# Shaping a minibinder against a YbjN domain

A glutamate on one of the target's strands is the landmark of this site, with aromatic, aliphatic and positively charged binder side chains gathered around it. The target is a YbjN domain-containing protein from Lactobacillales, and the binder is an 88-residue minibinder. All structures here are predictions, and every effect on binding is computed from them rather than measured.

Target sequence: MPAIQEILSQLFKEMKVPVEYRPLDDGQHLFALAYQLGEDKVVPCHIIARDFNEGEATTDFQINYRQLCQVEDYQQTAKALEVINDLNRERSGYYNLILSGDGEIYTRCLSRTGEDVRVLYELMTLGASVARDLYPRLEQAINNKTVKVAERSE

Starting binder: HRYLSEEFFEELKELLKKEYDTFEEQLKDVLNLLEKNEYFQKLSEQDKEEVKFYVKVVLKSAKANGGGGAARAIYDYLDRLVKKRINK

Computed backbone of the complex, before any changes:
């Protein structure tokens, strides 16, 4: 069975995705790229996959869209959590919005894959669409900022 | 609010607008600009490597897809990291 790193590298090459690779600890592999959501808004996308365990046909992966919104005023933390809960109920799809301790709001999809990684690619594409939808909603609700999303989807 | 200067941001914007023969040449110029920044110089080696990786990712994606947000993204990422380290 080919290593998951080789499988994903070939996928991203075929789909012309401009990833940068880095090995991580414990048999994990990071593929990173960035999406432009607005004139001055670029978000990193991290795809992390674990090597297959011996004798197993599937493994874990996650896809993160980082730095989607920053909570600027700590007094808005409770409001941010309410907004996140509402969006997770209705708009985040396969992704969860998460508020980290430093005020970063990001999305994460945790799932599993076999050697056929086309579903992983579909989830990545859907995640970009989710990020485009959530970004202006988060900025308006949490930071009172009206932002414009780039219309280019290529 | 900001530790990084506006002059640094403007220099970064200029490097991202320049025409380069290769991605590697542009990356080299951006990394050299980082190495001259006083706040970058004070980061741990691990933090420096994370910033360099972030820069490479953002530049590679910007070259493939076009768009003008890369300078702001790099500036904001470094400024936030510096703020985090000083507040410790």
């Amino acid at each position: 069975m080919p290593a998951i790193q080789e499988i994903l590298s070939q996928l991203f090459k075929e789909m012309k995705v401009p990833v940068e690779y880095r090995p991580l600890d414990d048999g994990q592999h990071l593929f990173a790229l960035a999406y432009q959501l607005g004139e001055d808004k670029v978000v990193p996308c991290h795809i992390i996959a674990r090597d297959f365990n011996e004798g197993e046909a599937t493994t874990d992966f996650q896809i993160n869209y980082r730095q989607l919104c920053q909570v600027e005023d700590y007094q808005q933390t409770a409001k941010a959590l309410e907004v996140i809960n509402d969006l997770n109920r209705e708009r985040s799809g396969y992704y969860n919005l998460i508020l980290s301790g430093d005020g970063e709001i990001y999305t994460r999809c945790l799932s599993r894959t076999g050697e056929d990684v086309r579903v992983l690619y579909e989830l990545m594409t859907l995640g970009a669409s989710v990020a485009r939808d959530l970004y202006p909603r988060l900025e308006q609700a949490i930071n009172n900022k009206t932002v414009k999303v780039a219309e280019r989807s290529e | 609010h900001r530790y990084l200067s506006e002059e640094f941001f403007e220099e970064l914007k200029e490097l991202l607008k320049k025409e380069y023969d290769t991605f590697e040449e542009q990356l080299k110029d951006v990394l050299n600009l980082l190495e001259k920044n006083e706040y970058f110089q004070k980061l741990s080696e691990q933090d420096k490597e994370e910033v360099k990786f972030y820069v490479k990712v953002v530049l590679k994606s910007a070259k493939a897809n076009g768009g003008g947000g890369a300078a702001r993204a790099i500036y904001d990422y470094l400024d936030r990291l510096v703020k985090k380290r000083i507040n410790k």

Each design modifies the reference, meaning the best design so far, and is compared with it. Changes always refer to the binder.

## Helix 4 and its surroundings

The first change is E50A, at a helix 4 glutamate that forms a salt bridge with target Arg22. It is computed to be unfavorable. Alanine only grazes Arg22, so the lost charge pair is the likely cost, despite a new bridge between binder Arg80 and target Asp102.

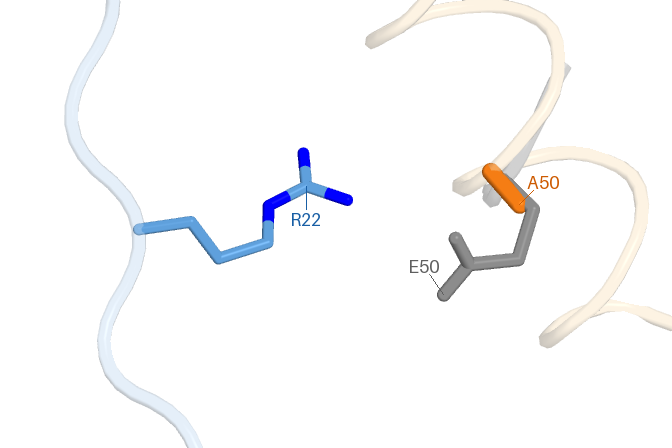
E50A beside target Arg22, with the old side chain in gray, the new one in orange and target residues in blue. Dashes in these pictures mark polar contacts in a single prediction; the description keeps to bonds found in a majority of the models.

K56H replaces a helix 4 lysine that lies against target Glu20 and pairs with its charge. The modelled interaction gets much weaker. Histidine, shorter and mostly neutral, keeps the contact without the salt bridge. That may contribute, though it need not explain so large a drop.

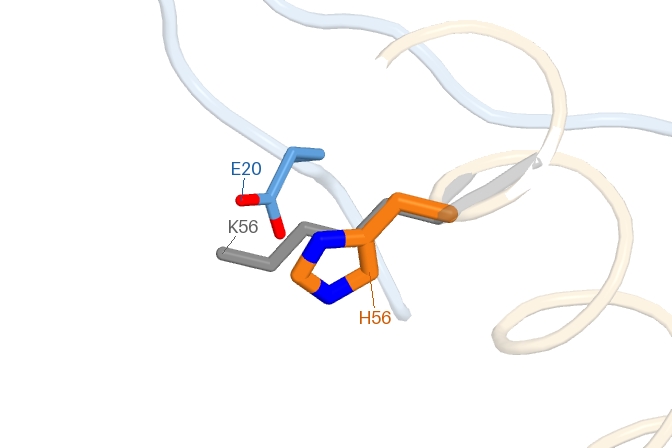
K56H next to target Glu20.

Binder Val58, which just brushes target Ala34, is shortened in V58A. This design underperforms in silico. Ala58 has no lasting target contact and the binder shifts, with its Tyr54 moving from target Pro44 to His46. The valine may help hold the helix in position.

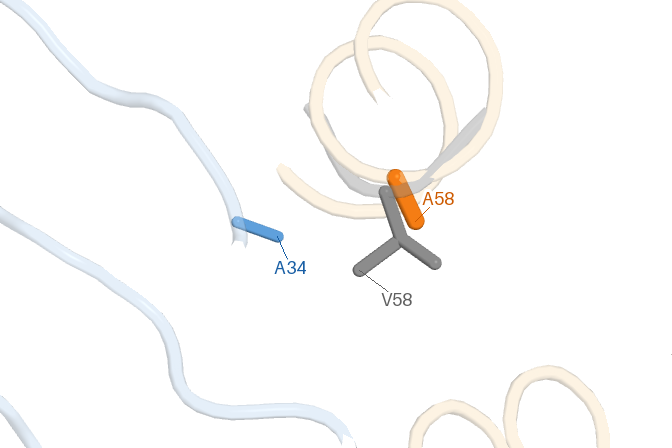
V58A near target Ala34.

E49Y + G68A alters two marginal positions: binder Glu49 skims target Arg22, and loop residue Gly68 skims target Gln36 and Glu39. The pair is predicted to destabilize the complex. Tyr49 settles against Arg22, Ala68 remains peripheral, and binder Arg72 leaves target Asp40. Neither change can be blamed individually.

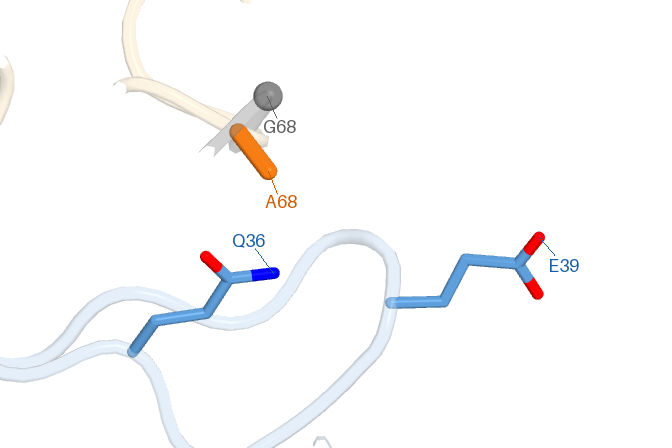
G68A with target Gln36 and Glu39.

F53L swaps out the helix 4 ring that covers target Glu20, Arg22, Leu30 and Ala32. The modelled interaction weakens. Leucine misses Leu30, and binder Glu50 loses its bridge to Arg22. A broad ring probably spans this patch better than a smaller aliphatic group.

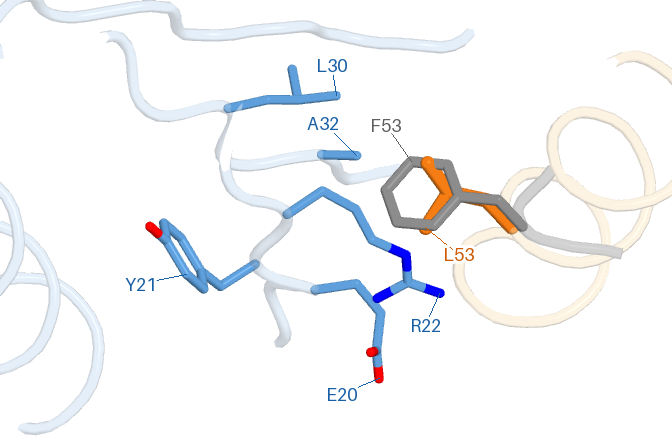
F53L among target Glu20, Tyr21, Arg22, Leu30 and Ala32.

In K56R + V57I, the lysine paired with target Glu20 changes along with a valine resting on target Glu20, Ala32 and Leu33. The combination is computed to be unfavorable. Arginine preserves the salt bridge and isoleucine additionally reaches target Pro44, so these contacts do not explain the result.

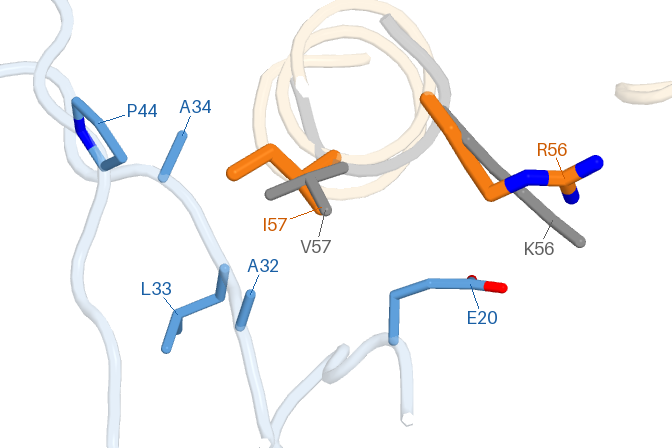
K56R + V57I with target Glu20, Ala32, Leu33, Ala34 and Pro44.

## The glycine-rich loop and the helices on either side

G69N gives a side chain to a loop glycine lying loosely near target Gln36, Glu39, Asp40 and Val42. The modelled interaction is essentially unchanged, and the starting binder remains the reference. Asn69 hydrogen-bonds to Asp40, but an exposed bond may do little more than replace one to water.

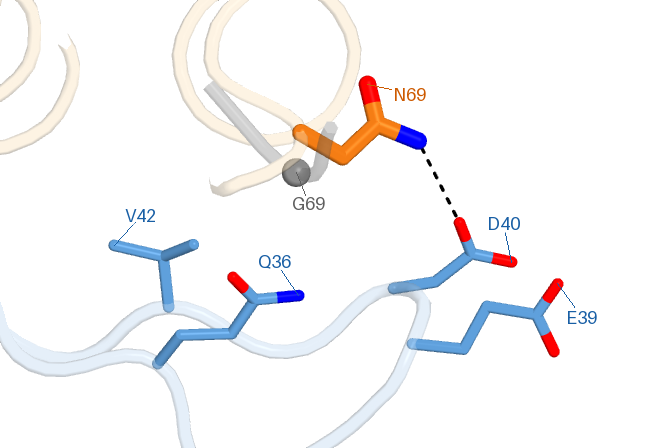
G69N near target Gln36, Glu39, Asp40 and Val42.

F53V + K84A replaces both the ring over target Leu30 and its neighbors and the helix 5 lysine bridged to target Asp102. The design underperforms in silico. Val53 retains only target Arg22, Ala84 cannot pair with Asp102, and binder Ser61 loses its hydrogen bond to the target Ala34 backbone. This agrees with F53L, although either change could contribute.

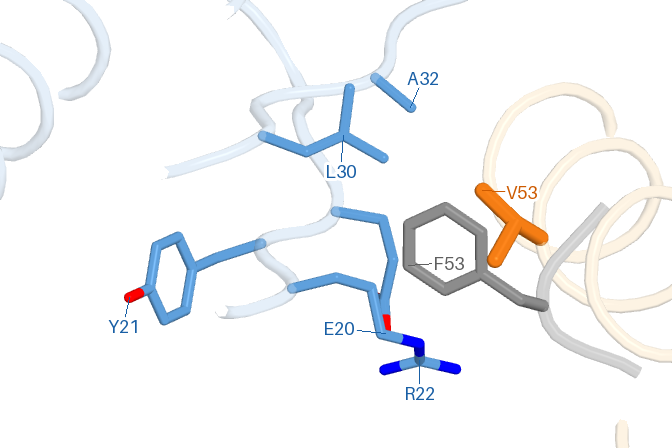
F53V facing target Glu20, Tyr21, Arg22, Leu30 and Ala32.

Next comes G67L, at a loop glycine in faint contact with target Gln36. It is predicted to stabilize the complex and becomes the reference. Leucine nestles against target Ala34 and Val42, probably burying nonpolar surface that glycine leaves uncovered.

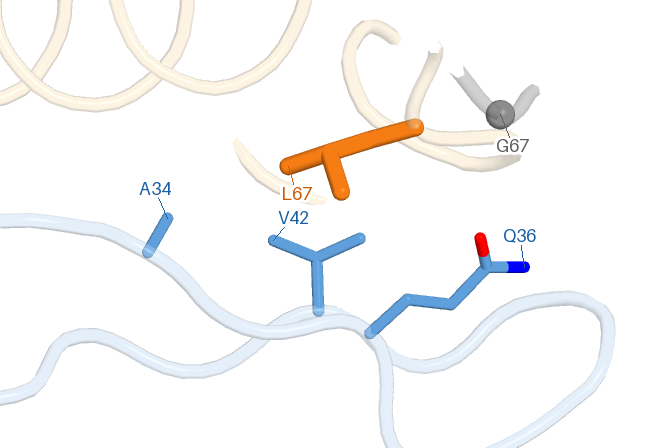
G67L with target Ala34, Gln36 and Val42.

G69A + A73S changes a loop glycine at the fringe of target Asp40 and Val42, plus a helix 5 alanine resting on Val42. The design outperforms the reference in silico and replaces it, carrying Leu67, Ala69 and Ser73 forward. Ala69 leans on Asp40 and hydrogen-bonds through its backbone to target Gln36, while Ser73 stays on Val42. A better-seated loop may be responsible, but the credit belongs to the pair. The gain comes even though binder Lys56 loses its bridge to target Glu20, so that bridge is evidently not indispensable.

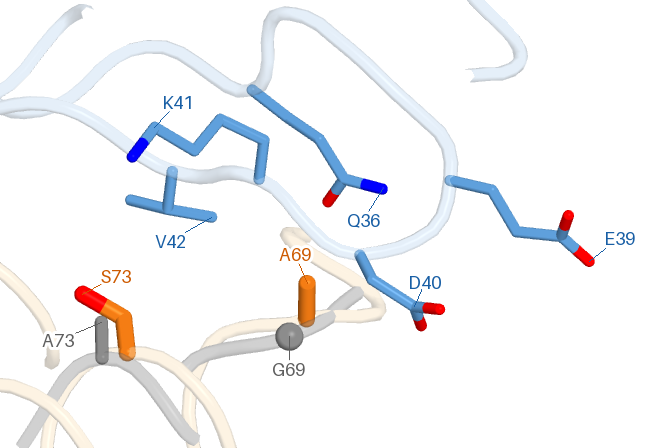
G69A + A73S beside target Gln36, Glu39, Asp40, Lys41 and Val42.

## Around target Val42 and Pro44

Y54Q + S73G replaces the helix 4 tyrosine lying on target Pro44 and the serine on target Val42. The modelled interaction gets weaker. Both new residues make only glancing contacts. Binder Leu67 also leaves Val42, and binder Gly68 loses a backbone hydrogen bond to target Gln36, suggesting that the disturbance spreads to the loop.

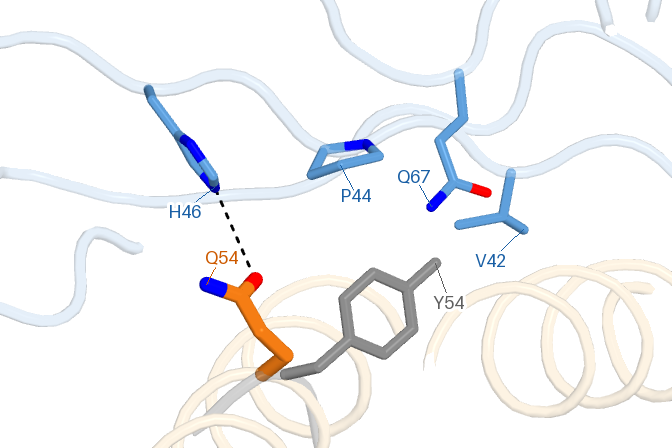
Y54Q with target Val42, Pro44, His46 and Gln67.

Y54Q alone takes the ring off target Pro44 while keeping binder Ser73. It is computed to be strongly unfavorable. Glutamine hardly reaches target Pro44 or His46, Leu67 again leaves Val42, and binder Gly68 and Ala69 lose their bonds to Gln36. Aromatic rings sit well against proline, and this one probably steadies the loop's position too. S73G appears to soften the loss in the previous design, for reasons the contacts leave unclear.

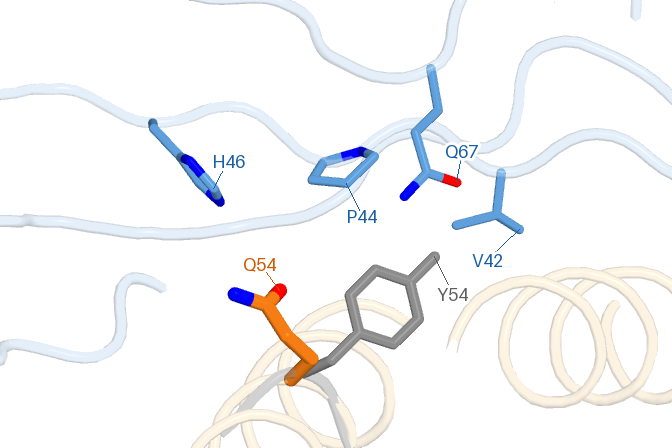
Y54Q shown against target Val42, Pro44, His46 and Gln67.

L67Y puts an aromatic residue in place of the loop leucine on target Ala34 and Val42. The design underperforms by a wide margin in silico. Tyr67 finds no stable contact, and target Gln36 bonds to binder Asn65 and Gly66 instead of Gly68 and Ala69. The large, rigid ring seems unable to fit where leucine does.

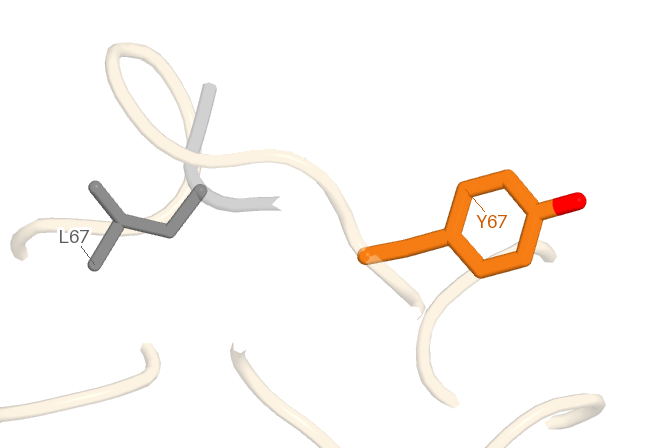
L67Y, with the old binder laid onto the new pose and no target residue near enough to draw.

Y54Q + K56R changes the binder residues resting on target Pro44 and Glu20, respectively. Together they are predicted to destabilize the complex greatly. Arg56 still touches Glu20, but Gln54 only grazes target His46, the binder shifts, and its Leu67 leaves target Val42. Since Y54Q alone causes a large drop, the arginine need not be at fault.

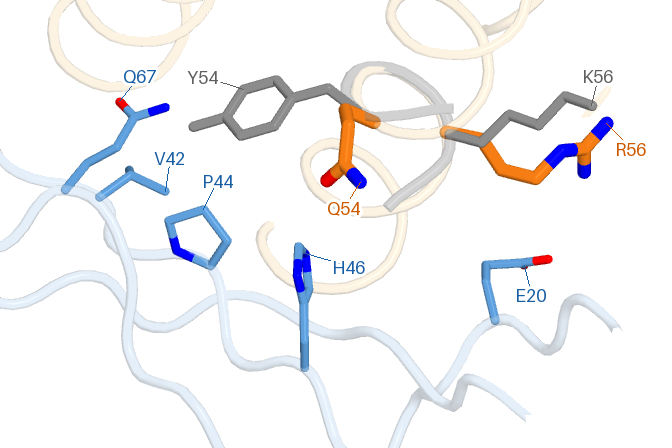
Y54Q + K56R with target Glu20, Val42, Pro44, His46 and Gln67.

S61W + A69D alters a helix 4 serine that touches target Ala34 and bonds to its backbone, and the loop alanine against target Gln36 and Asp40. The modelled interaction becomes far weaker. Trp61 spreads over Ala34, Gln36 and Val42 without that backbone bond, and binder Leu67 loses Val42. Asp69 hydrogen-bonds to Gln36 but brings its negative charge close to Asp40. Crowding and repulsion are both plausible, and this design cannot separate them.

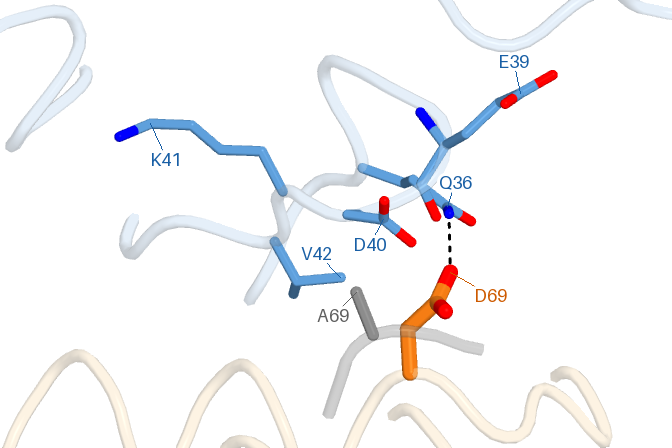
A69D near target Gln36, Glu39, Asp40, Lys41 and Val42.

## The whole interface

The best design overall is G67L + G69A + A73S. It far outperforms the starting binder in silico, and its interface is predicted with confidence.

Final binder: HRYLSEEFFEELKELLKKEYDTFEEQLKDVLNLLEKNEYFQKLSEQDKEEVKFYVKVVLKSAKANGLGAAARSIYDYLDRLVKKRINK

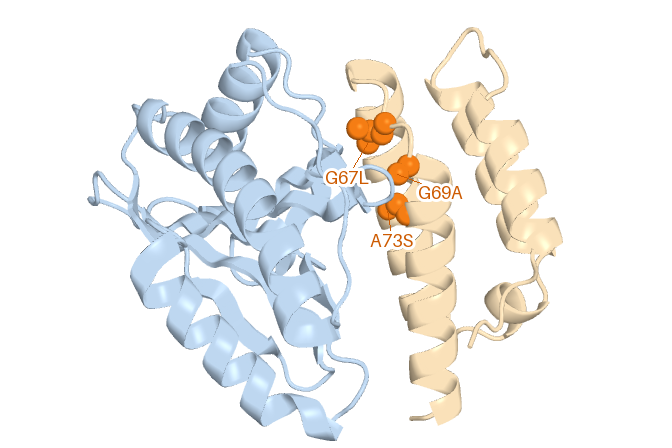
The final complex, with the target in pale blue, the binder in pale orange and side chains that differ from the start as orange spheres.

The predictions favor a helix 4 with aromatic rings at binder position 53, over target Leu30 and Ala32, and at 54, on target Pro44. They also favor Glu50 opposite target Arg22, Lys56 beside target Glu20, and valine at 58. Binder Lys60, never varied, bridges to Glu20, while Val57 and Ser61 fit along the strand from target Ala32 to Ala34.

In the loop, the models prefer a medium-sized aliphatic residue at binder position 67 to cover target Ala34 and Val42. They favor Ala69 together with Ser73, with the loop backbone bonded to target Gln36.

The computed results argue against replacing either ring with a smaller side chain, shortening Glu50 or Val58, and placing histidine at 56 or tyrosine at 67. They also disfavor combining a bulky residue at 61 with an acid at 69, next to target Asp40.